Designing a minibinder against a Wollemia nobilis protein

An arginine stands on a strand in the middle of this site, offering a positive charge and a long flank for other side chains to lie against. The target is the protein, or possibly one domain of it, encoded by Wollemia nobilis transcript 9546_846. The binder has 88 residues, with two helices joined by a loop.

Target: MENVLGLLKVRVVKGRNMAVRDFSSSDPFVVVKLANQTVRTRVVKKNLNPVWDEELTLSVPDPTPPLKLQVLDKDTLSKDDKMGDAEIDLQPLVMAVRMQNVVSNSNSKTELRRLVASKDNCLVKDSCICYVNGQTVQDVCLRLQNVESGELELELKWIDLPQ

Starting binder: QTEEEKEERRRRLRELIEELRRARVKQSRNYRRRQREEEEEEEEEPGLSEARREQREADKEEDRREYINANRSTKNLTKSLLRQLIAQ

A model of the two together, with the target as the first chain:
Amino acid sequence: MENVLGLLKVRVVKGRNMAVRDFSSSDPFVVVKLANQTVRTRVVKKNLNPVWDEELTLSVPDPTPPLKLQVLDKDTLSKDDKMGDAEIDLQPLVMAVRMQNVVSNSNSKTELRRLVASKDNCLVKDSCICYVNGQTVQDVCLRLQNVESGELELELKWIDLPQ
Amino acid sequence: QTEEEKEERRRRLRELIEELRRARVKQSRNYRRRQREEEEEEEEEPGLSEARREQREADKEEDRREYINANRSTKNLTKSLLRQLIAQ
């Protein structure tokens, strides 16, 4: 508890082109893990392009491990089937938060850092870490790994703790 | 620190505490919903093998432990912020 850098609001926005697990569809939900914290979205039934738009809150420890995401198909007859997974390296966001105090306070969006999509990460497209209305935010679109198809869209927002 | 800065810090602390309370309510609501959905599915699955039932019980216990741990972590952070608010 004493080593908490801040709170992370993870808005699990939507999935796209999800893998089929129940004949012609799936009932996807997302498990989000950070350190020993695990939180989950609701299940969206029979939808390969689910919209959760659900905000989950996690404490960010120091040192900061990766944010881990797993998409599962809710199964009535067996264990939940895996629909892919991904990780987000939170170090760029943490470092950007340290920079936010030197940015002038304006209502405009300021880019603090840009993460380039590459073959070596899960990003579908470039991810901007931006300072907007007094908050550091990051939009992330992930290609799910260990699965034949699927993308996951997230929005991360950093919440400072007073010292 | 000016008095204006101290008041802004107190306002910020109160906002964070309320945010954490809302997060805990949501965590509890989501957990209870998962438990109800799982119970309904178990009622519709006669004939599961003993090994499968044991795995489901293990999965339920893991989910319960994860929920309790997350809730305790959020509660402890809230207490820490309350202590800071009172000390100001």

Nothing here is measured in a lab: every structure is modelled, and each effect is judged from a computed interface. All mutations are in the binder. Each mutant is built on and compared with the parent, the best design up to that point.

1. Problem: What does D63I+L77F, both in helix 2, do to the starting design? Solution: Predicted binding is reduced. In the parent, D63 forms a salt bridge with the target's central arginine, R40, and binder L77 rests on target M1. Isoleucine cannot pair with a charge, and phenylalanine is bulkier than leucine. The mutant has no reliable placement, so neither change can be singled out.

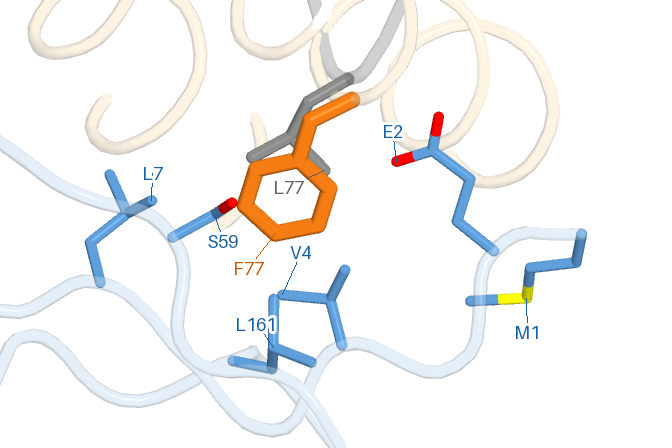
L77F near target M1, L7 and L161, with the old side chain in gray, the new one in orange and target residues in blue. Throughout, dashed lines are the polar contacts of just the one model drawn; the discussion ignores those that don't recur across predictions.

2. Problem: How does R12G+Q84L, one mutation in each helix, fare? Solution: It scores below the parent. Binder R12 lies against target P162, which binder Q84 only grazes. Glycine removes a side chain and tends to loosen a helix, a possible cause, but the mutant's position is too uncertain to show this.

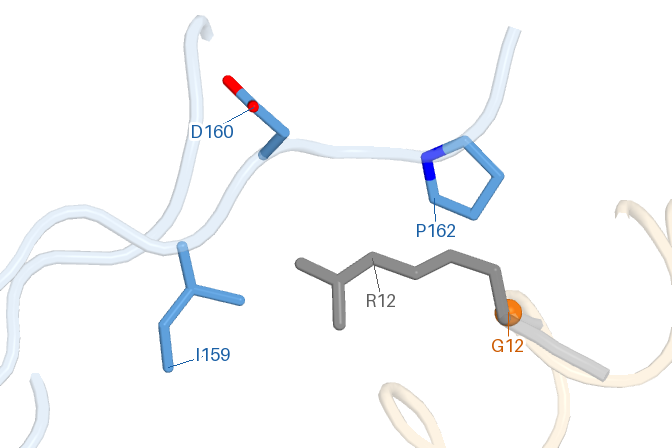
R12G near target I159, D160 and P162.

3. Problem: What follows from S73D alone, in helix 2? Solution: It is predicted to be very harmful. Binder S73 only brushes target S59, yet with aspartate the model cannot settle on a binding arrangement. Perhaps this spot cannot accommodate a negative charge, which is costly to shield from water.

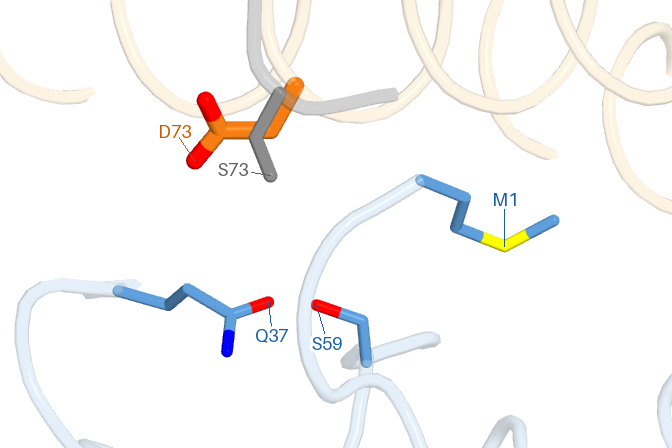
S73D near target M1, Q37 and S59.

4. Problem: And K26E+Q35M, both in helix 1? Solution: Predicted binding is sharply reduced. Binder K26 donates a hydrogen bond to the backbone of target E55, while Q35 has no lasting partner. Glutamate cannot donate that bond and would put acid beside acid. This is a plausible explanation, though the mutations are not separated and no trustworthy complex emerges.

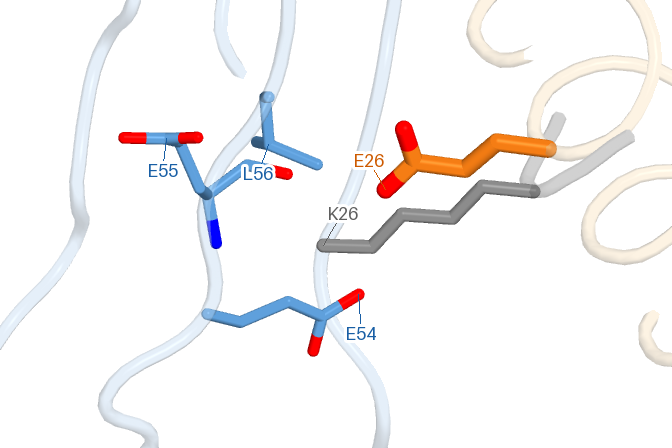
K26E near target E54, E55 and L56.

5. Problem: What is the effect of L77Q, late in helix 2? Solution: It is predicted to be harmful. The leucine that meets target M1 becomes polar, and the binder's placement turns uncertain. A greasy neighbor such as methionine probably suits leucine better than an amide.

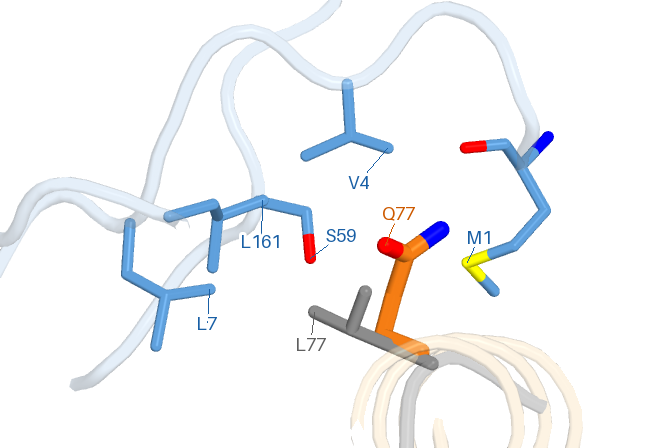
L77Q, laid onto the earlier design's pose, near target M1, V4 and L7.

6. Problem: What about L77F by itself? Solution: This mutant scores below the parent, again without a dependable pose. Leucine's fit against target M1 may depend on shape as well as greasiness. L77F alone could account for the loss in mutant 1, leaving the effect of D63I unknown.

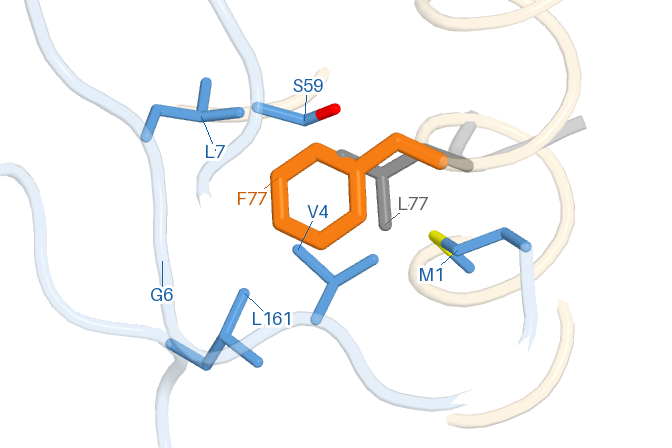
L77F near target M1, V4, L7 and L161.

7. Problem: How does E19W+E41Q, in helix 1, compare? Solution: It scores far below the parent. Binder E19 makes a salt bridge with target K9 while sitting near the like-charged target E55, and binder E41 leans on target T76. Both charges disappear and a large ring arrives. With no credible arrangement to inspect, the cause stays open.

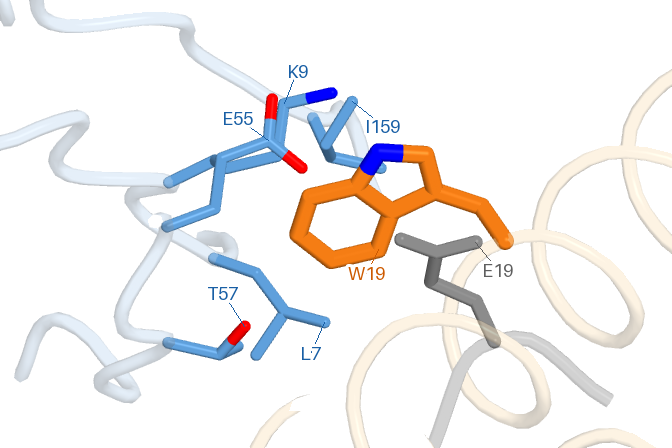
E19W near target K9, E55 and I159.

8. Problem: What happens with R9Q+R12L, early in helix 1? Solution: The pair is predicted to be very harmful. Binder R9 hydrogen bonds to the backbone of target Q163, and R12 lies along target P162. Shorter, neutral side chains may hold the target's tail poorly, though the model cannot place the mutant well enough to tell.

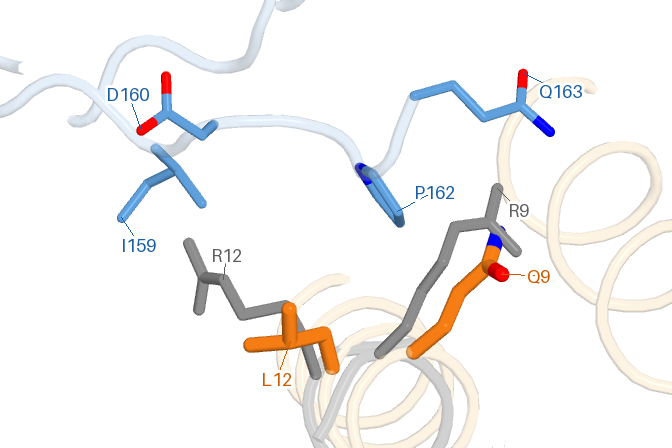
R9Q+R12L near target D160, P162 and Q163.

9. Problem: What does R52Q+D59R do in helix 2? Solution: Predicted binding is improved. Binder R52 rests on target S78, whereas Q52 just skims target L77. D59 has no steady partner, but R59 hydrogen bonds to the backbone of target D75 and S78, despite the positive target K74 nearby. Arginine's reach and hydrogen bond donors seem suited to this loop, although its share is not isolated. Binder L77 also gains target L7. Both mutations are carried forward.

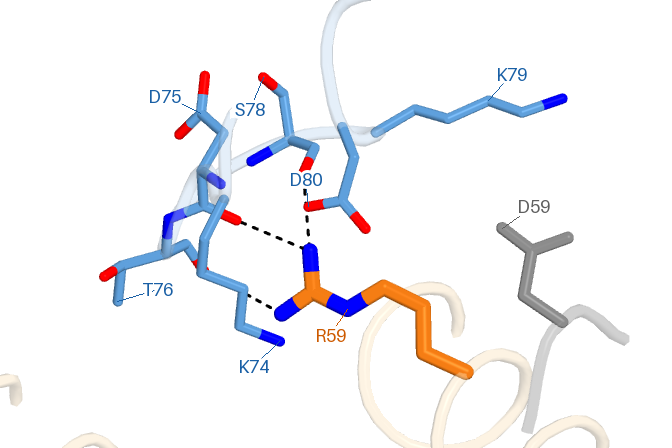
D59R near target K74, D75, S78 and D80.

10. Problem: How does the new parent respond to R12F+E45D, in helix 1 and the loop? Solution: The change is predicted to be harmful. Binder F12 spreads over target D160, L161 and P162, but gives up arginine's hydrogen bond to the D160 backbone. The shorter D45 leaves target T76 and hardly reaches target L77. Binder A23, E38 and R56 lose their holds on target T57, K74 and T76, respectively, so the ring's contacts may not cover the wider losses.

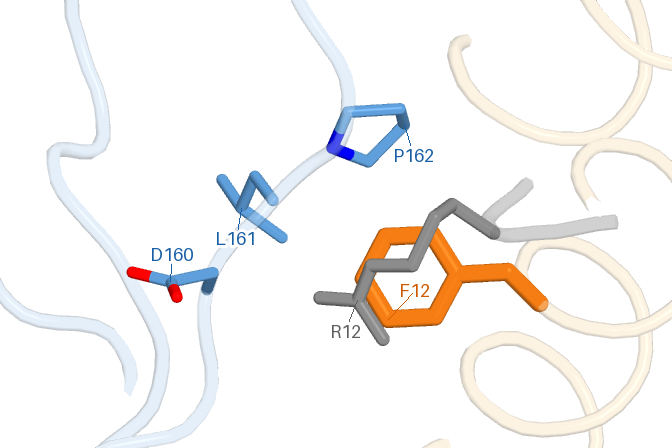
R12F near target D160, L161 and P162.

11. Problem: Where does E19Q+S73I, one in each helix, land? Solution: It scores above the parent, and both mutations are kept. Binder Q19 only grazes target K9 and I159, giving up the K9 salt bridge but also the repulsion from target E55. I73 lies against target Q37, as serine does in this parent, with more nonpolar surface. Either change could help. Binder Q55 and N69 gain hydrogen bonds to the backbone of target K79 and N36, respectively.

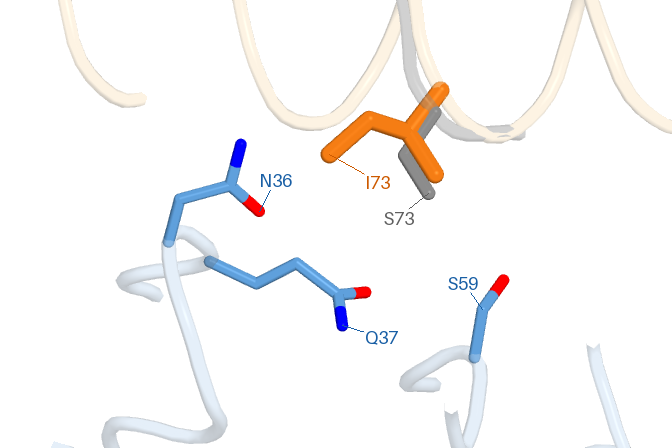
S73I near target N36, Q37 and S59.

12. Problem: What comes of R59I+I73V, in helix 2? Solution: Predicted binding is reduced. Binder I59 cannot make arginine's hydrogen bond to the target D75 backbone and only brushes target K79. V73 still meets target Q37, while binder N30 loses its bond to target E54. The missing arginine is a likely cause, but the smaller valine may contribute.

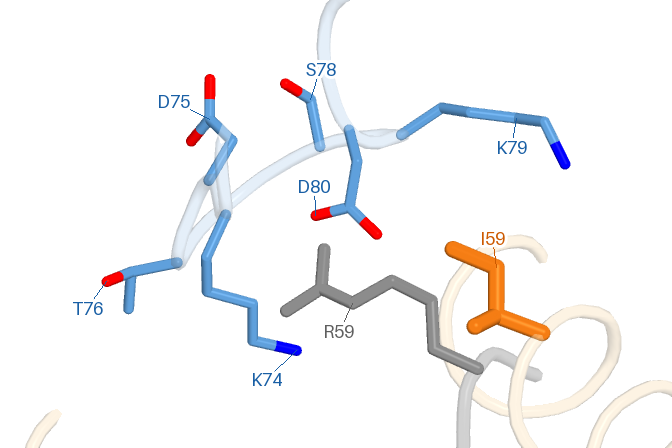
R59I near target K74, D75 and K79.

13. Problem: How does E45W+L77F, in the loop and helix 2, perform? Solution: It scores below the parent. Binder W45 trades a hydrogen bond with target T76 for contact with target T76 and L77. Binder F77 presses on target L7 and L161, which leucine only skims. Among other shifts, binder Q19 gains a bond to target K9, while Q55 and N69 lose their backbone bonds. The rings may add local contact at the expense of fit elsewhere.

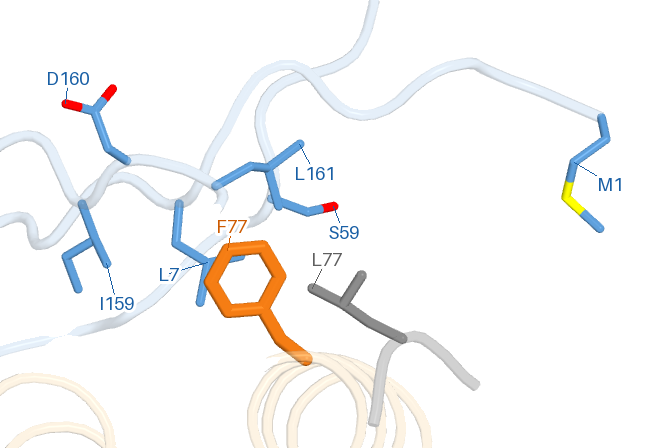
L77F near target M1, L7 and L161.

14. Problem: What is the result of E38K+R56K, one in each helix? Solution: It is predicted to be harmful. Binder E38 pairs with target K74, whereas K38 carries the same charge as that lysine and finds no steady partner. K56 preserves arginine's hydrogen bond to the target T76 backbone, so the charge reversal is the likelier cause. Binder D63 regains its bridge to target R40, but Q55 loses its backbone bond.

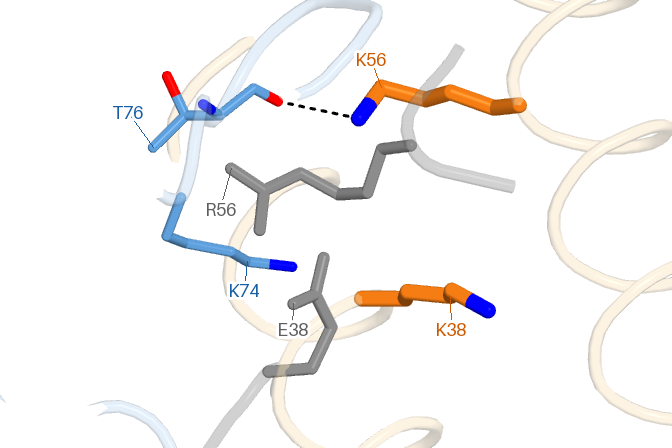
E38K+R56K near target K74 and T76.

15. Problem: And R56L+N69K, both in helix 2? Solution: Predicted binding is reduced. Binder K69 keeps asparagine's hydrogen bond to the target N36 backbone, but L56 has no side-chain donor to replace arginine's bond to the T76 backbone. Binder Q55 also lets go of target K79. These polar losses seem to outweigh new contacts by binder L48, L77 and L81.

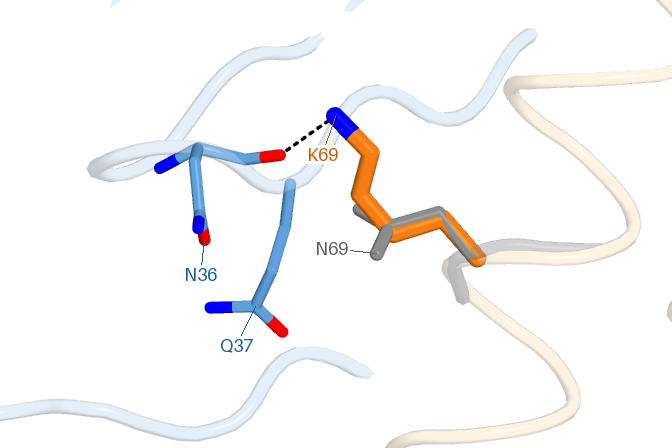
N69K near target N36 and Q37.

16. Problem: What does D63E, in helix 2, do alone? Solution: It is predicted to be helpful and joins the parent. Binder D63 now scarcely reaches target R40, while E63 lies against it and forms a salt bridge. The extra methylene probably supplies the reach. Binder N30 also switches from target E54 to the R40 backbone, and binder E45 gains target L77.

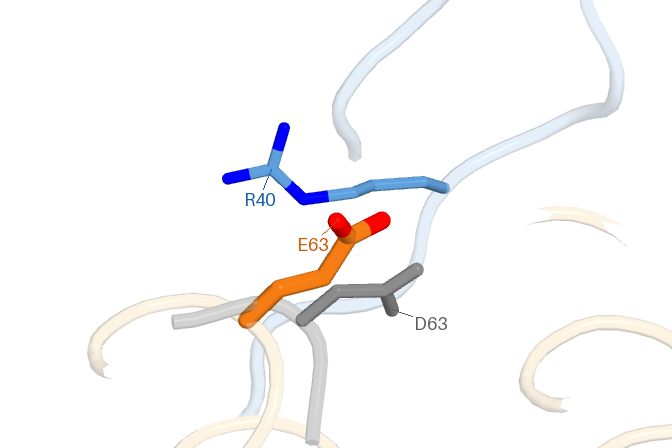
D63E beside target R40.

17. Problem: How does L20Q+E45K, in helix 1 and the loop, fare? Solution: It scores far below the parent. Binder L20 sits against target L7, but the polar Q20 only grazes L7 and T57. E45 meets target L77, while K45 has no lasting contact, and binder R33 comes off target R42. Either the weakened hydrophobic contact or the charge reversal could be responsible.

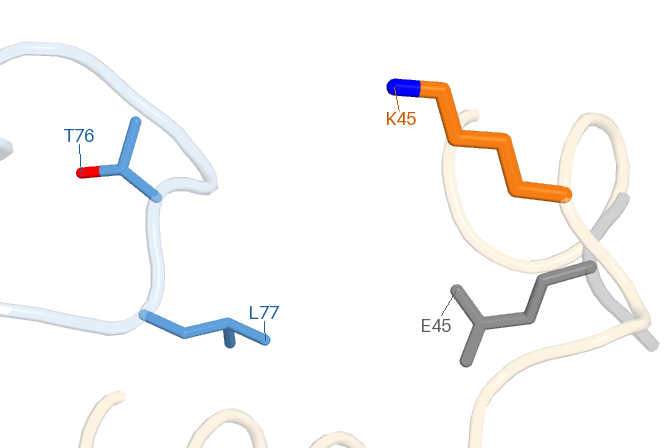
E45K near target T76 and L77.

18. Problem: What follows from A23V+A70L, one in each helix? Solution: Predicted binding is improved, and both are kept. Binder V23 stays against target T57. A70 hardly touches target V39, whereas L70 lies on both Q37 and V39, suggesting that larger nonpolar side chains fill spare room. Binder R33 gains a salt bridge with target E54, R34 meets target F29, and E45 meets target T76. Binder E63 remains against target R40 but loses its salt bridge.

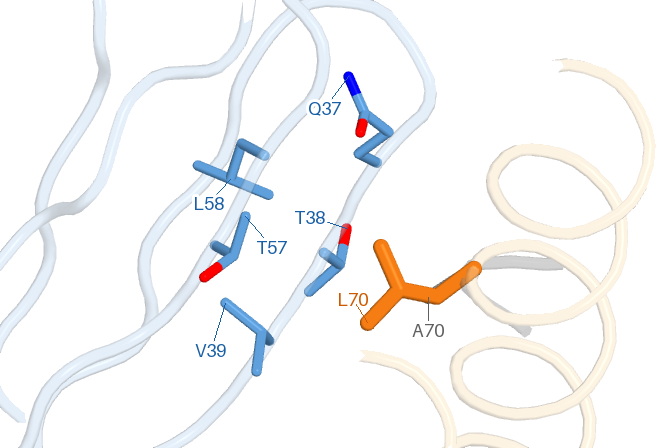
A70L near target Q37, T38 and V39.

Mutant 18 is the best design overall. It carries E19Q+A23V+R52Q+D59R+D63E+A70L+S73I and scores far above the start, with a confidently modelled interface.

Final binder: QTEEEKEERRRRLRELIEQLRRVRVKQSRNYRRRQREEEEEEEEEPGLSEAQREQREARKEEERREYINLNRITKNLTKSLLRQLIAQ

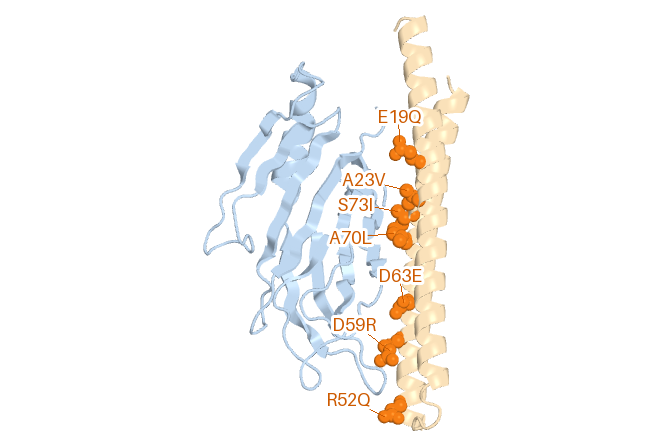
The final complex, with the target in pale blue, the binder in pale orange and side chains that differ from the start as orange spheres.

What does this target want? Along its strands and chain ends, the predictions favor aliphatic side chains: binder L13 and L16 at target P162, L20 and L77 at target L7, V23 at target T57, and L70 and I73 around target Q37. Around target R40 they favor glutamates, with binder E62 and E66 making salt bridges and E63 lying alongside.

At the target loop from K74 to D80, they favor long hydrogen bond donors, binder R56 and R59, for the backbone, an acid at binder 38 for K74, and glutamate at binder 45. Binder R9 and N69 bond to the backbone of target Q163 and N36, while binder K26 and R33 pair with target E55 and E54.

The clearest things to avoid, on these predictions, are aspartate at binder 73 and glutamine or phenylalanine at binder 77. Replacing binder R12 or E45, reversing the charge at 26 or 38, making 20 polar, or making 56 or 59 nonpolar is also disfavored, though each is seen only alongside another mutation.